# Side-chain substitutions in a minibinder against indole-3-glycerol-phosphate synthase

The target is indole-3-glycerol-phosphate synthase from *Amycolatopsis cihanbeyliensis*.

Target sequence: MSASARNRREQAFPLEKMRLLNHDAPPPRRLDLRGPARISATVTDQDAAAIYVVPSCPVDILDARVETEKPVICWEPAVSEYHVWEARVYGADAVLIGARCALFDELYELIENLGMKPIIEVRNERDALGAVAQRARLVHVQMSRYPAESLAPGTVTIARPGLPADVVLVPRPAP

Starting binder sequence: ESKKEIIMEILIKLIIILYYITREMRKKFKDSGDPDPEKYYILISLVRKARNFIKEFWIRIVL

The predicted pose of the binder on its target:
Amino acid sequence: MSASARNRREQAFPLEKMRLLNHDAPPPRRLDLRGPARISATVTDQDAAAIYVVPSCPVDILDARVETEKPVICWEPAVSEYHVWEARVYGADAVLIGARCALFDELYELIENLGMKPIIEVRNERDALGAVAQRARLVHVQMSRYPAESLAPGTVTIARPGLPADVVLVPRPAP
Amino acid sequence: ESKKEIIMEILIKLIIILYYITREMRKKFKDSGDPDPEKYYILISLVRKARNFIKEFWIRIVL
């Protein structure tokens, strides 16, 4: 359903037009996550190094950017070039990609070329091996038994409270 | 080329422009030391309402 909505957006407004709109977009903010730090979904969190957005639509990214001077993370794994460009046009400063995404190299390079920070989603051990093979520098770890030695030295980790990580992912408030 | 594409381009540009206006107004309020902050809150509220209207229109076109 979410992927279907993204496909409909691309059919209605093509990639070439989205690339041109990048000229109007606010320039990327530098995201320099080093531990110890926190990232938060609450735009008023003064202690957060960055604000993350789980978008219902891409406009939500720019809405968060209005409310904070901190870097804004689009907290939705990109699966296409269109999603990366769309996130940047709406003001994202960082974008997630899956460690074993089919287009990993293309999307990683595009994110960096646009001045954003790629964050690699690691859900399991196969993703961890993929992240090492892809030389990921900033990873989101979802599992409790993820061994730090499976990642390249100097890799910065993001995880929910209770897991060992360099950066704490502050949970979204419950509805 | 299509009317839908043109409308979407205009709406996205308007949302981005409203972002810049809102950010500039917030910066001016923060920096000015103005003894009557109420007018800045009113202006920010009006810009936010315009942004929300355009956002709702954008969603209807896409969905």

All structures and binding effects described here are predicted by computation, and none is an experimental finding.

## Contacts along the two binder helices

The first design has tyrosine in place of Lys13, in the binder's first helix, and the predicted effect is negative. Tyrosine keeps the lysine's contact with target Leu21 and adds a hydrogen bond to target Asp24. However, binder Ile16 loses Asp24, and binder Tyr19 loses its hydrogen bond to target Arg65, suggesting that the ring fits at its neighbors' expense. The starting sequence remains the working design.

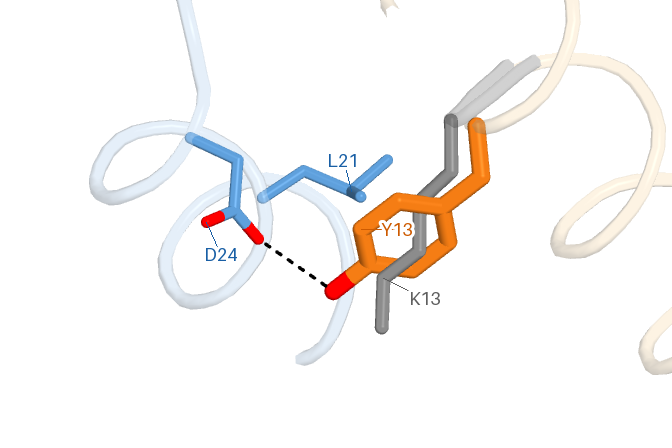
Tyrosine in place of Lys13 beside target Leu21 and Asp24, with the old side chain gray, the new one orange and target residues blue. Each close-up shows one of several predicted models, with close polar atoms joined by dashes; some don't hold up in repeat predictions, and the text doesn't count them.

Tyrosine in place of Trp58, in the second helix, is predicted to be harmless but brings no gain. Tryptophan lies against target Arg9, Cys57, Pro58 and Val59, whereas the smaller ring retains only Arg9. The broad tryptophan contact thus appears dispensable. The working design is unchanged.

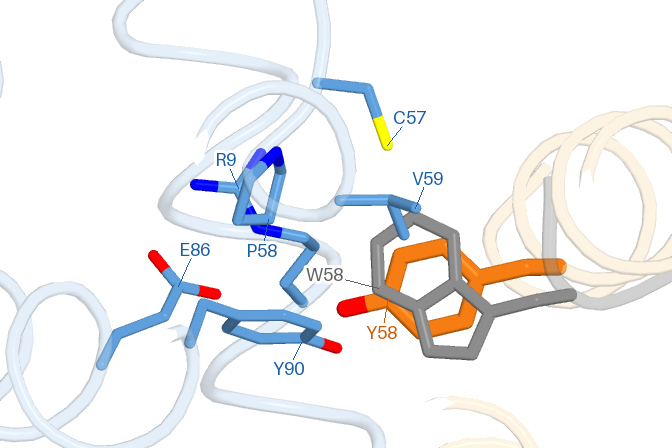
Tyrosine in place of Trp58, with target Arg9, Cys57, Pro58, Val59, Glu86 and Tyr90.

A design with leucine in place of Ile12, tyrosine in place of Arg51 and alanine in place of Val62 is strongly disfavored by the calculation. Leucine meets the same target residues as isoleucine: Phe13, Leu21 and Tyr90. Tyr51 replaces a salt bridge to target Asp63 with a hydrogen bond, and the short Ala62 only grazes target Arg9, against which valine rested. Binder Ile15 also loses target Val59. Looser nonpolar packing may be responsible, but no substitution can be singled out, and none is kept.

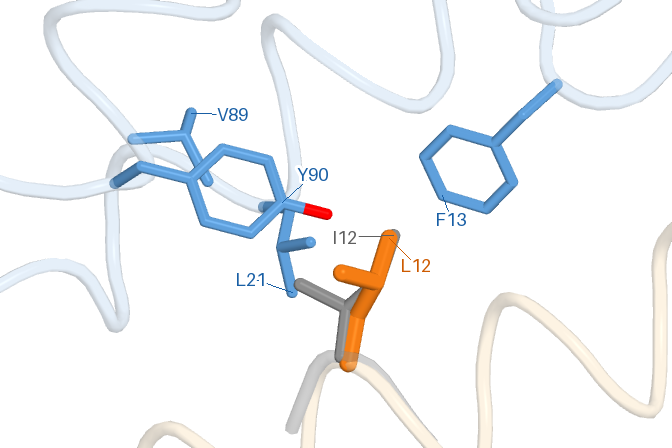
Leucine in place of Ile12, with target Phe13, Leu21, Val89 and Tyr90.

With valine in place of Ile12, glycine in place of Tyr19 and lysine in place of Arg26, the predicted effect is strongly negative. The complex cannot be modelled reliably, so only the former contacts are informative. Binder Tyr19 covers target Pro26, Leu62, Arg65 and Val66, and glycine both removes that ring and tends to destabilize helices. Valine offers less bulk to the patch around target Phe13, while lysine keeps the charge that paired with target Glu67. The design is set aside.

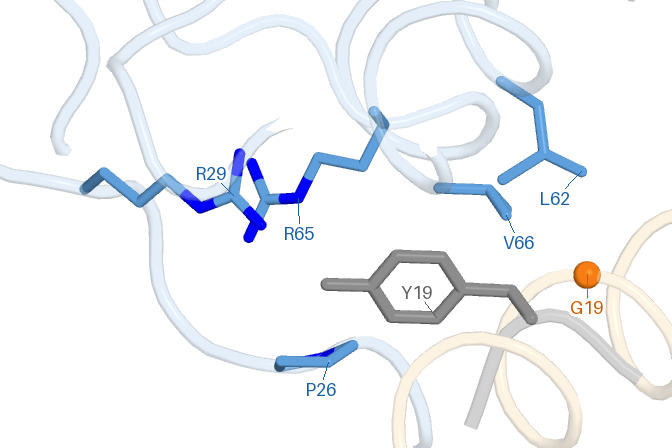
Glycine in place of Tyr19, with target Pro26, Arg29, Leu62, Arg65 and Val66.

## Charged positions and the ends of the binder

The calculation strongly disfavors isoleucine in place of Glu1, glutamate in place of Arg26 and lysine in place of Leu63, taken together. The terminal residues make only marginal contact before and after. Glu26, by contrast, loses the arginine's salt bridge to target Glu67 and finds no lasting partner, while binder Ile16, Tyr19 and Tyr20 lose contacts along target Asp24 to Pro26. Charge repulsion near Glu67 is a plausible cause, although it is not tested alone. The working design stays.

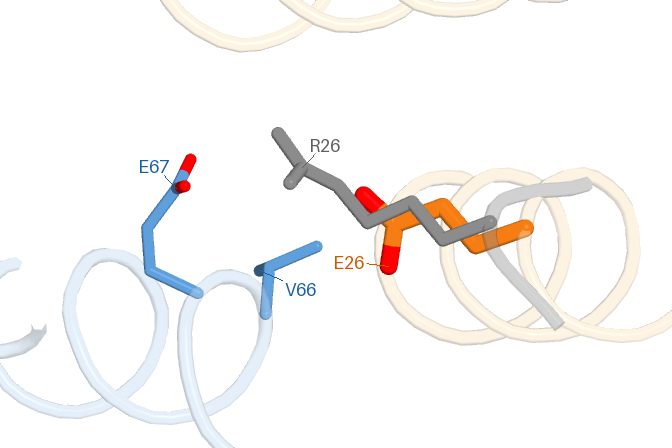
Glutamate in place of Arg26, with target Val66 and Glu67.

Lysine in place of Glu1, arginine in place of Glu5 and histidine in place of Arg51 are jointly predicted to be very harmful. No dependable binding geometry emerges. The original Glu1 lies near target Lys17 and Glu5 rests on target Pro14, so these substitutions bring positive charge toward a lysine. Histidine, being mostly neutral, would also be a poor replacement in the salt bridge to target Asp63. None is carried forward.

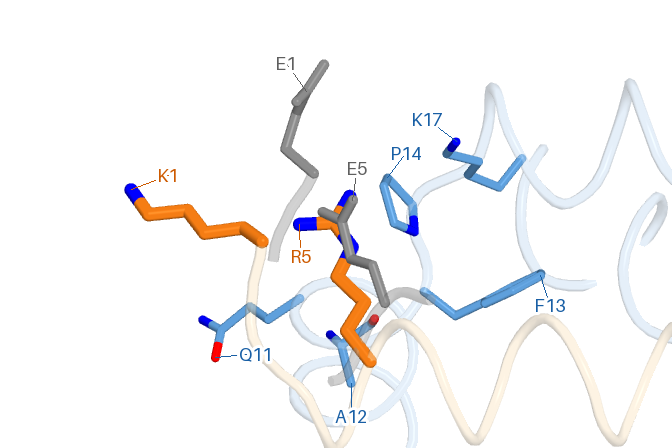
Arginine in place of Glu5 and lysine in place of Glu1, with target Ala12, Phe13, Pro14 and Lys17.

## The second helix and the patch around target Phe13

For threonine in place of Lys4, tyrosine in place of Arg51 and tyrosine in place of Trp58, the predicted effect is positive. Thr4 makes less contact with target Ala12 than lysine did. Tyr51 gives up the salt bridge but both lies against target Asp63 and hydrogen bonds to it. Tyr58 rests on target Val59 and hydrogen bonds to target Tyr90. Binder Arg48 shifts from target Glu67 to Val66, whose backbone gains a hydrogen bond from binder Arg26.

Tyr58 alone was neutral and Tyr51 appeared in a disfavored design, so the gain can be credited only to the combination. This becomes the working design.

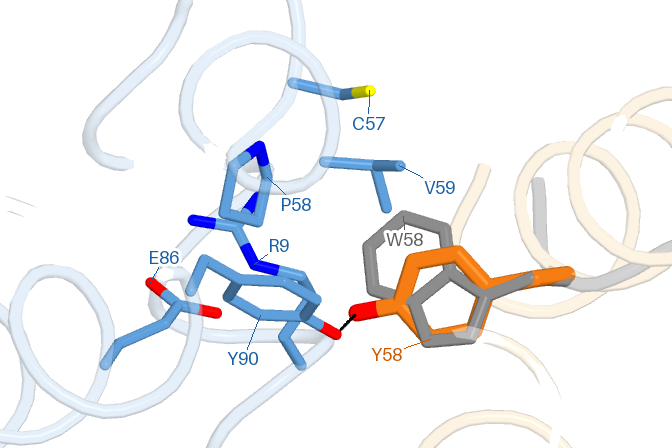
Tyrosine in place of Trp58, with target Arg9, Cys57, Pro58, Val59, Glu86 and Tyr90.

Phenylalanine in place of Ile12 is predicted to be very harmful. The ring keeps target Leu21 and Tyr90 and reaches Val89, but loses Phe13. Farther along the helix, binder Tyr20 and Arg23 lose hydrogen bonds to the backbone of target Asp24 and Val66, respectively. The larger side chain probably fits this nonpolar patch poorly and displaces the helix. Isoleucine is retained.

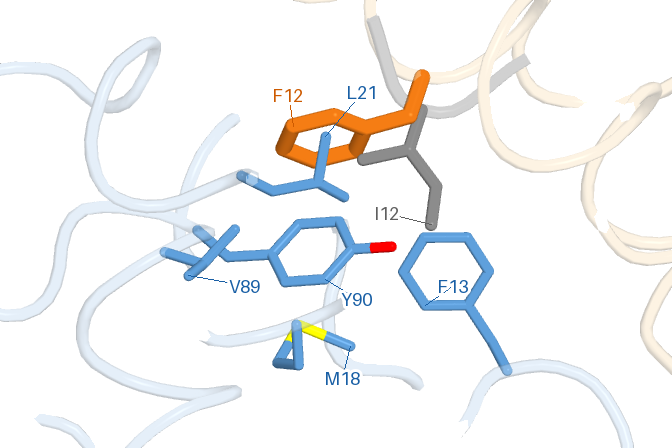
Phenylalanine in place of Ile12, with target Phe13, Met18, Leu21, Val89 and Tyr90.

The predicted effect of aspartate in place of both Glu5 and Glu9, with phenylalanine in place of Tyr51, is strongly negative. The binder's placement becomes uncertain. In the working design, Glu5 touches target Pro14 and Lys17, and Glu9 lies on target Phe13 while forming a salt bridge to Lys17. Aspartate preserves charge but has less reach and suits helices less well, and phenylalanine lacks the hydroxyl that bonds to target Asp63. Either loss could contribute, and the substitutions are dropped.

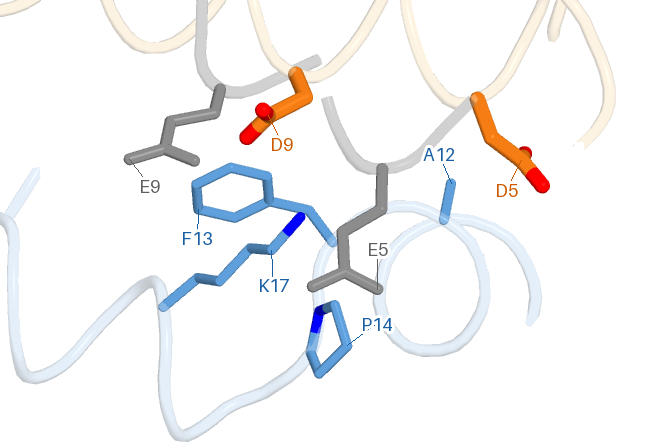
Aspartate in place of Glu9 and Glu5, with target Ala12, Phe13, Pro14 and Lys17.

## The surface from target Cys57 to Glu69

A design carrying glycine in place of Tyr19, lysine in place of Arg48 and phenylalanine in place of Tyr58 is strongly disfavored by the calculation. Gly19 only brushes target Leu62 and Val66, losing the tyrosine's broad contact and its hydrogen bond to target Arg65. Lys48 trades target Val66 for a salt bridge to Glu67, and Phe58 keeps target Val59 but cannot hydrogen bond to Tyr90. Both designs with Gly19 fare badly, which points to that position without isolating it. The working design stands.

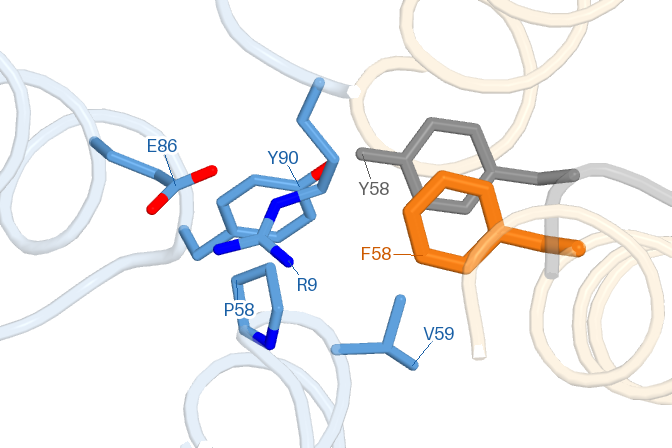
Phenylalanine in place of Tyr58, with target Arg9, Pro58, Val59, Glu86 and Tyr90.

Lysine in place of Arg48, histidine in place of Tyr58 and leucine in place of Ile59 are together predicted to be harmless, with no clear benefit. Lys48 leaves target Val66 and forms salt bridges to Asp63 and Glu67. His58 keeps the hydrogen bond to target Tyr90 and moves from Val59 to Cys57, while Leu59 lacks the isoleucine's steady contact with Cys57. Gains and losses seem to balance, and the tolerance of Lys48 here makes it a less likely cause of the preceding result. The design is not adopted.

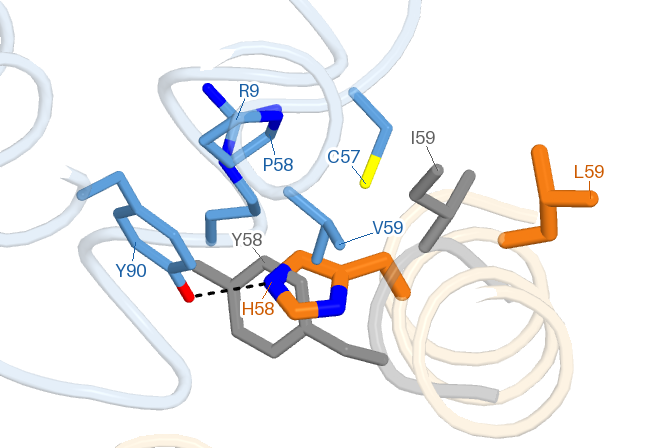
Histidine in place of Tyr58 and leucine in place of Ile59, with the earlier binder overlaid on the new pose near target Cys57, Val59 and Tyr90.

Serine in place of Glu5, tyrosine in place of Arg23 and histidine in place of Arg26 have a strongly negative predicted effect. No reliable arrangement of the complex is found. In the working design, both arginines hydrogen bond to the backbone of target Val66, with Arg23 pairing with target Glu69 and Arg26 with Glu67. Losing their charge probably outweighs any relief of repulsion between binder Arg23 and target Arg29, though shortening Glu5 may also matter. All three original residues stay.

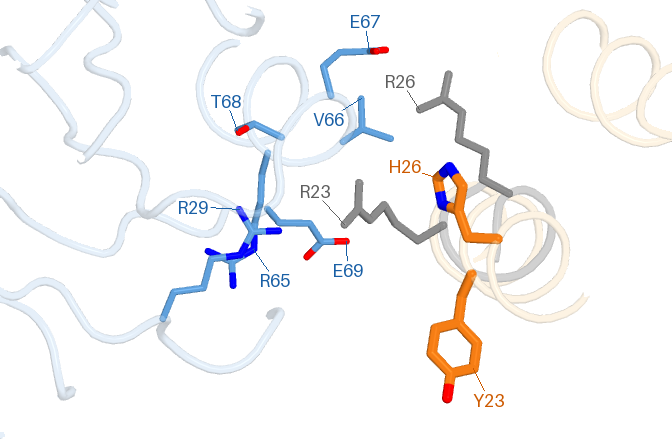
Tyrosine in place of Arg23 and histidine in place of Arg26, overlaid on the earlier pose near target Arg29, Val66, Glu67 and Glu69.

## Around target Pro26 and the interface margins

The predicted effect of arginine in place of Tyr20 is neutral. Tyrosine hydrogen bonds to the backbone of target Asp24 and Ala25, whereas arginine makes no persistent contact. These bonds apparently add little, perhaps because water can satisfy the same groups. Tyr20 remains in the working design.

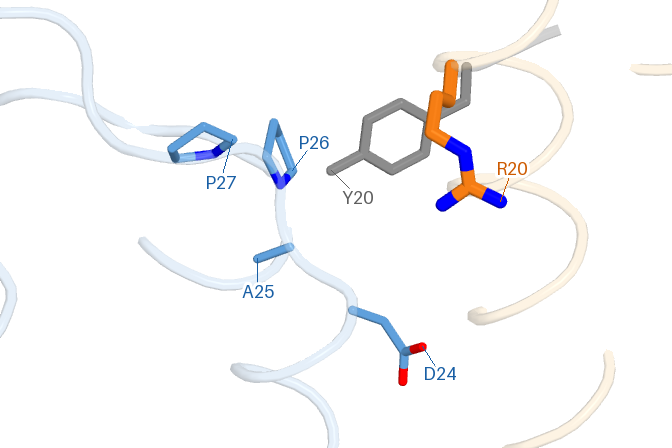
Arginine in place of Tyr20, with target Asp24, Ala25, Pro26 and Pro27.

The calculation strongly disfavors the combination of proline in place of Glu5, phenylalanine in place of Glu9 and phenylalanine in place of Tyr19. The model gives no trustworthy placement. Proline can disrupt the first helix, Phe9 cannot form the salt bridge to target Lys17, and Phe19 lacks the hydroxyl for bonding to target Arg65. Their shares cannot be separated, and none is kept.

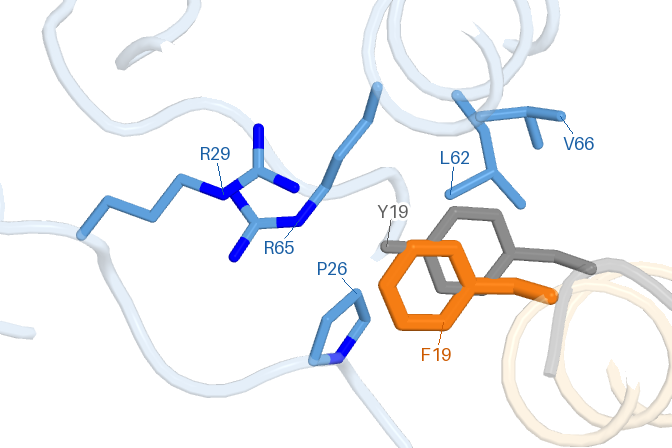
Phenylalanine in place of Tyr19, with target Pro26, Arg29, Leu62, Arg65 and Val66.

Leucine in place of Ile59, on its own, is predicted to be helpful. Both side chains rest against target Cys57, so the contacts do not explain the gain. Leucine's greater preference for helices may contribute, although the earlier combination containing it showed no net benefit. Leu59 joins the working design.

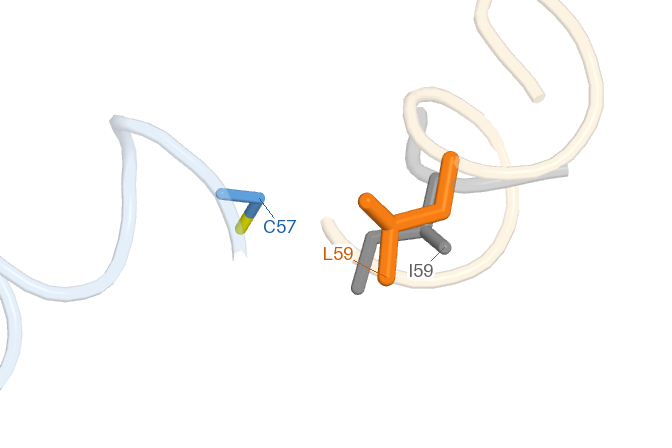
Leucine in place of Ile59, with target Cys57.

Tyrosine in place of Lys13, glutamate in place of Tyr40 and glycine in place of Leu63 are collectively predicted to be very harmful. The bound position is poorly defined. Tyr13, at the position facing target Leu21, was already disfavored alone. Binder Tyr40 has no regular target contact, so any effect there is probably indirect. Binder Leu63 bonds to target Arg8 through its backbone, which glycine could make more mobile. The working design is retained.

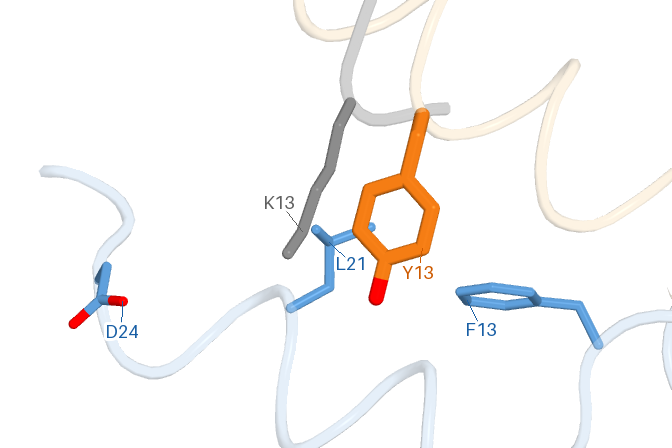
Tyrosine in place of Lys13, with target Phe13, Leu21 and Asp24.

## What the predictions favor

The best design carries threonine in place of Lys4, tyrosine in place of both Arg51 and Trp58, and leucine in place of Ile59. It is strongly favored over the starting binder by the calculation, and its interface is modelled with confidence.

Final binder sequence: ESKTEIIMEILIKLIIILYYITREMRKKFKDSGDPDPEKYYILISLVRKAYNFIKEFYLRIVL

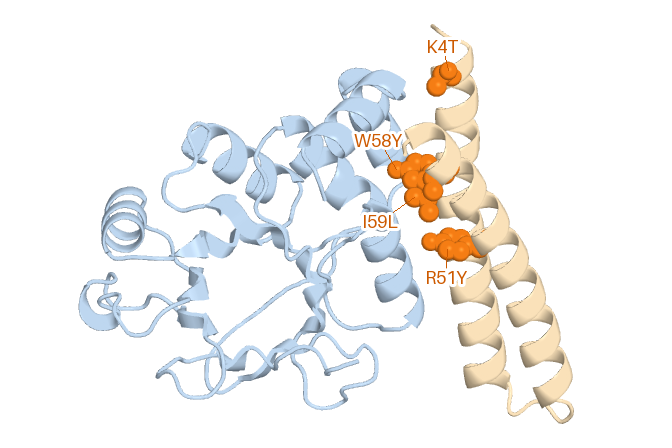
The final complex, with the target pale blue, the binder pale orange and side chains that differ from the start shown as orange spheres.

The predictions favor a first helix with Ile12 against target Phe13, Leu21 and Tyr90, and Tyr19 across target Pro26, Leu62, Arg65 and Val66. They also favor matched charges: binder glutamates near target Lys17, Arg23 and Arg26 toward target Glu69 and Glu67, and Lys55, never varied, toward target Asp60 and Asp63. Support for Tyr19 and the charges comes from contacts and combined substitutions only.

On the second helix, the favored design sets Tyr51 against target Asp63, Tyr58 against Val59 and Leu59 against Cys57. The hydrogen bond from Tyr58 to target Tyr90 is absent in the final model and appears optional. Binder positions 20, 48 and 58 tolerate some variation.

The clearest substitutions to avoid are phenylalanine at binder position 12 and tyrosine at 13, each disfavored alone. Less directly, the predictions argue against glycine at 19, shortening or replacing the glutamates at 5 and 9, and removing positive charge at 23 and 26.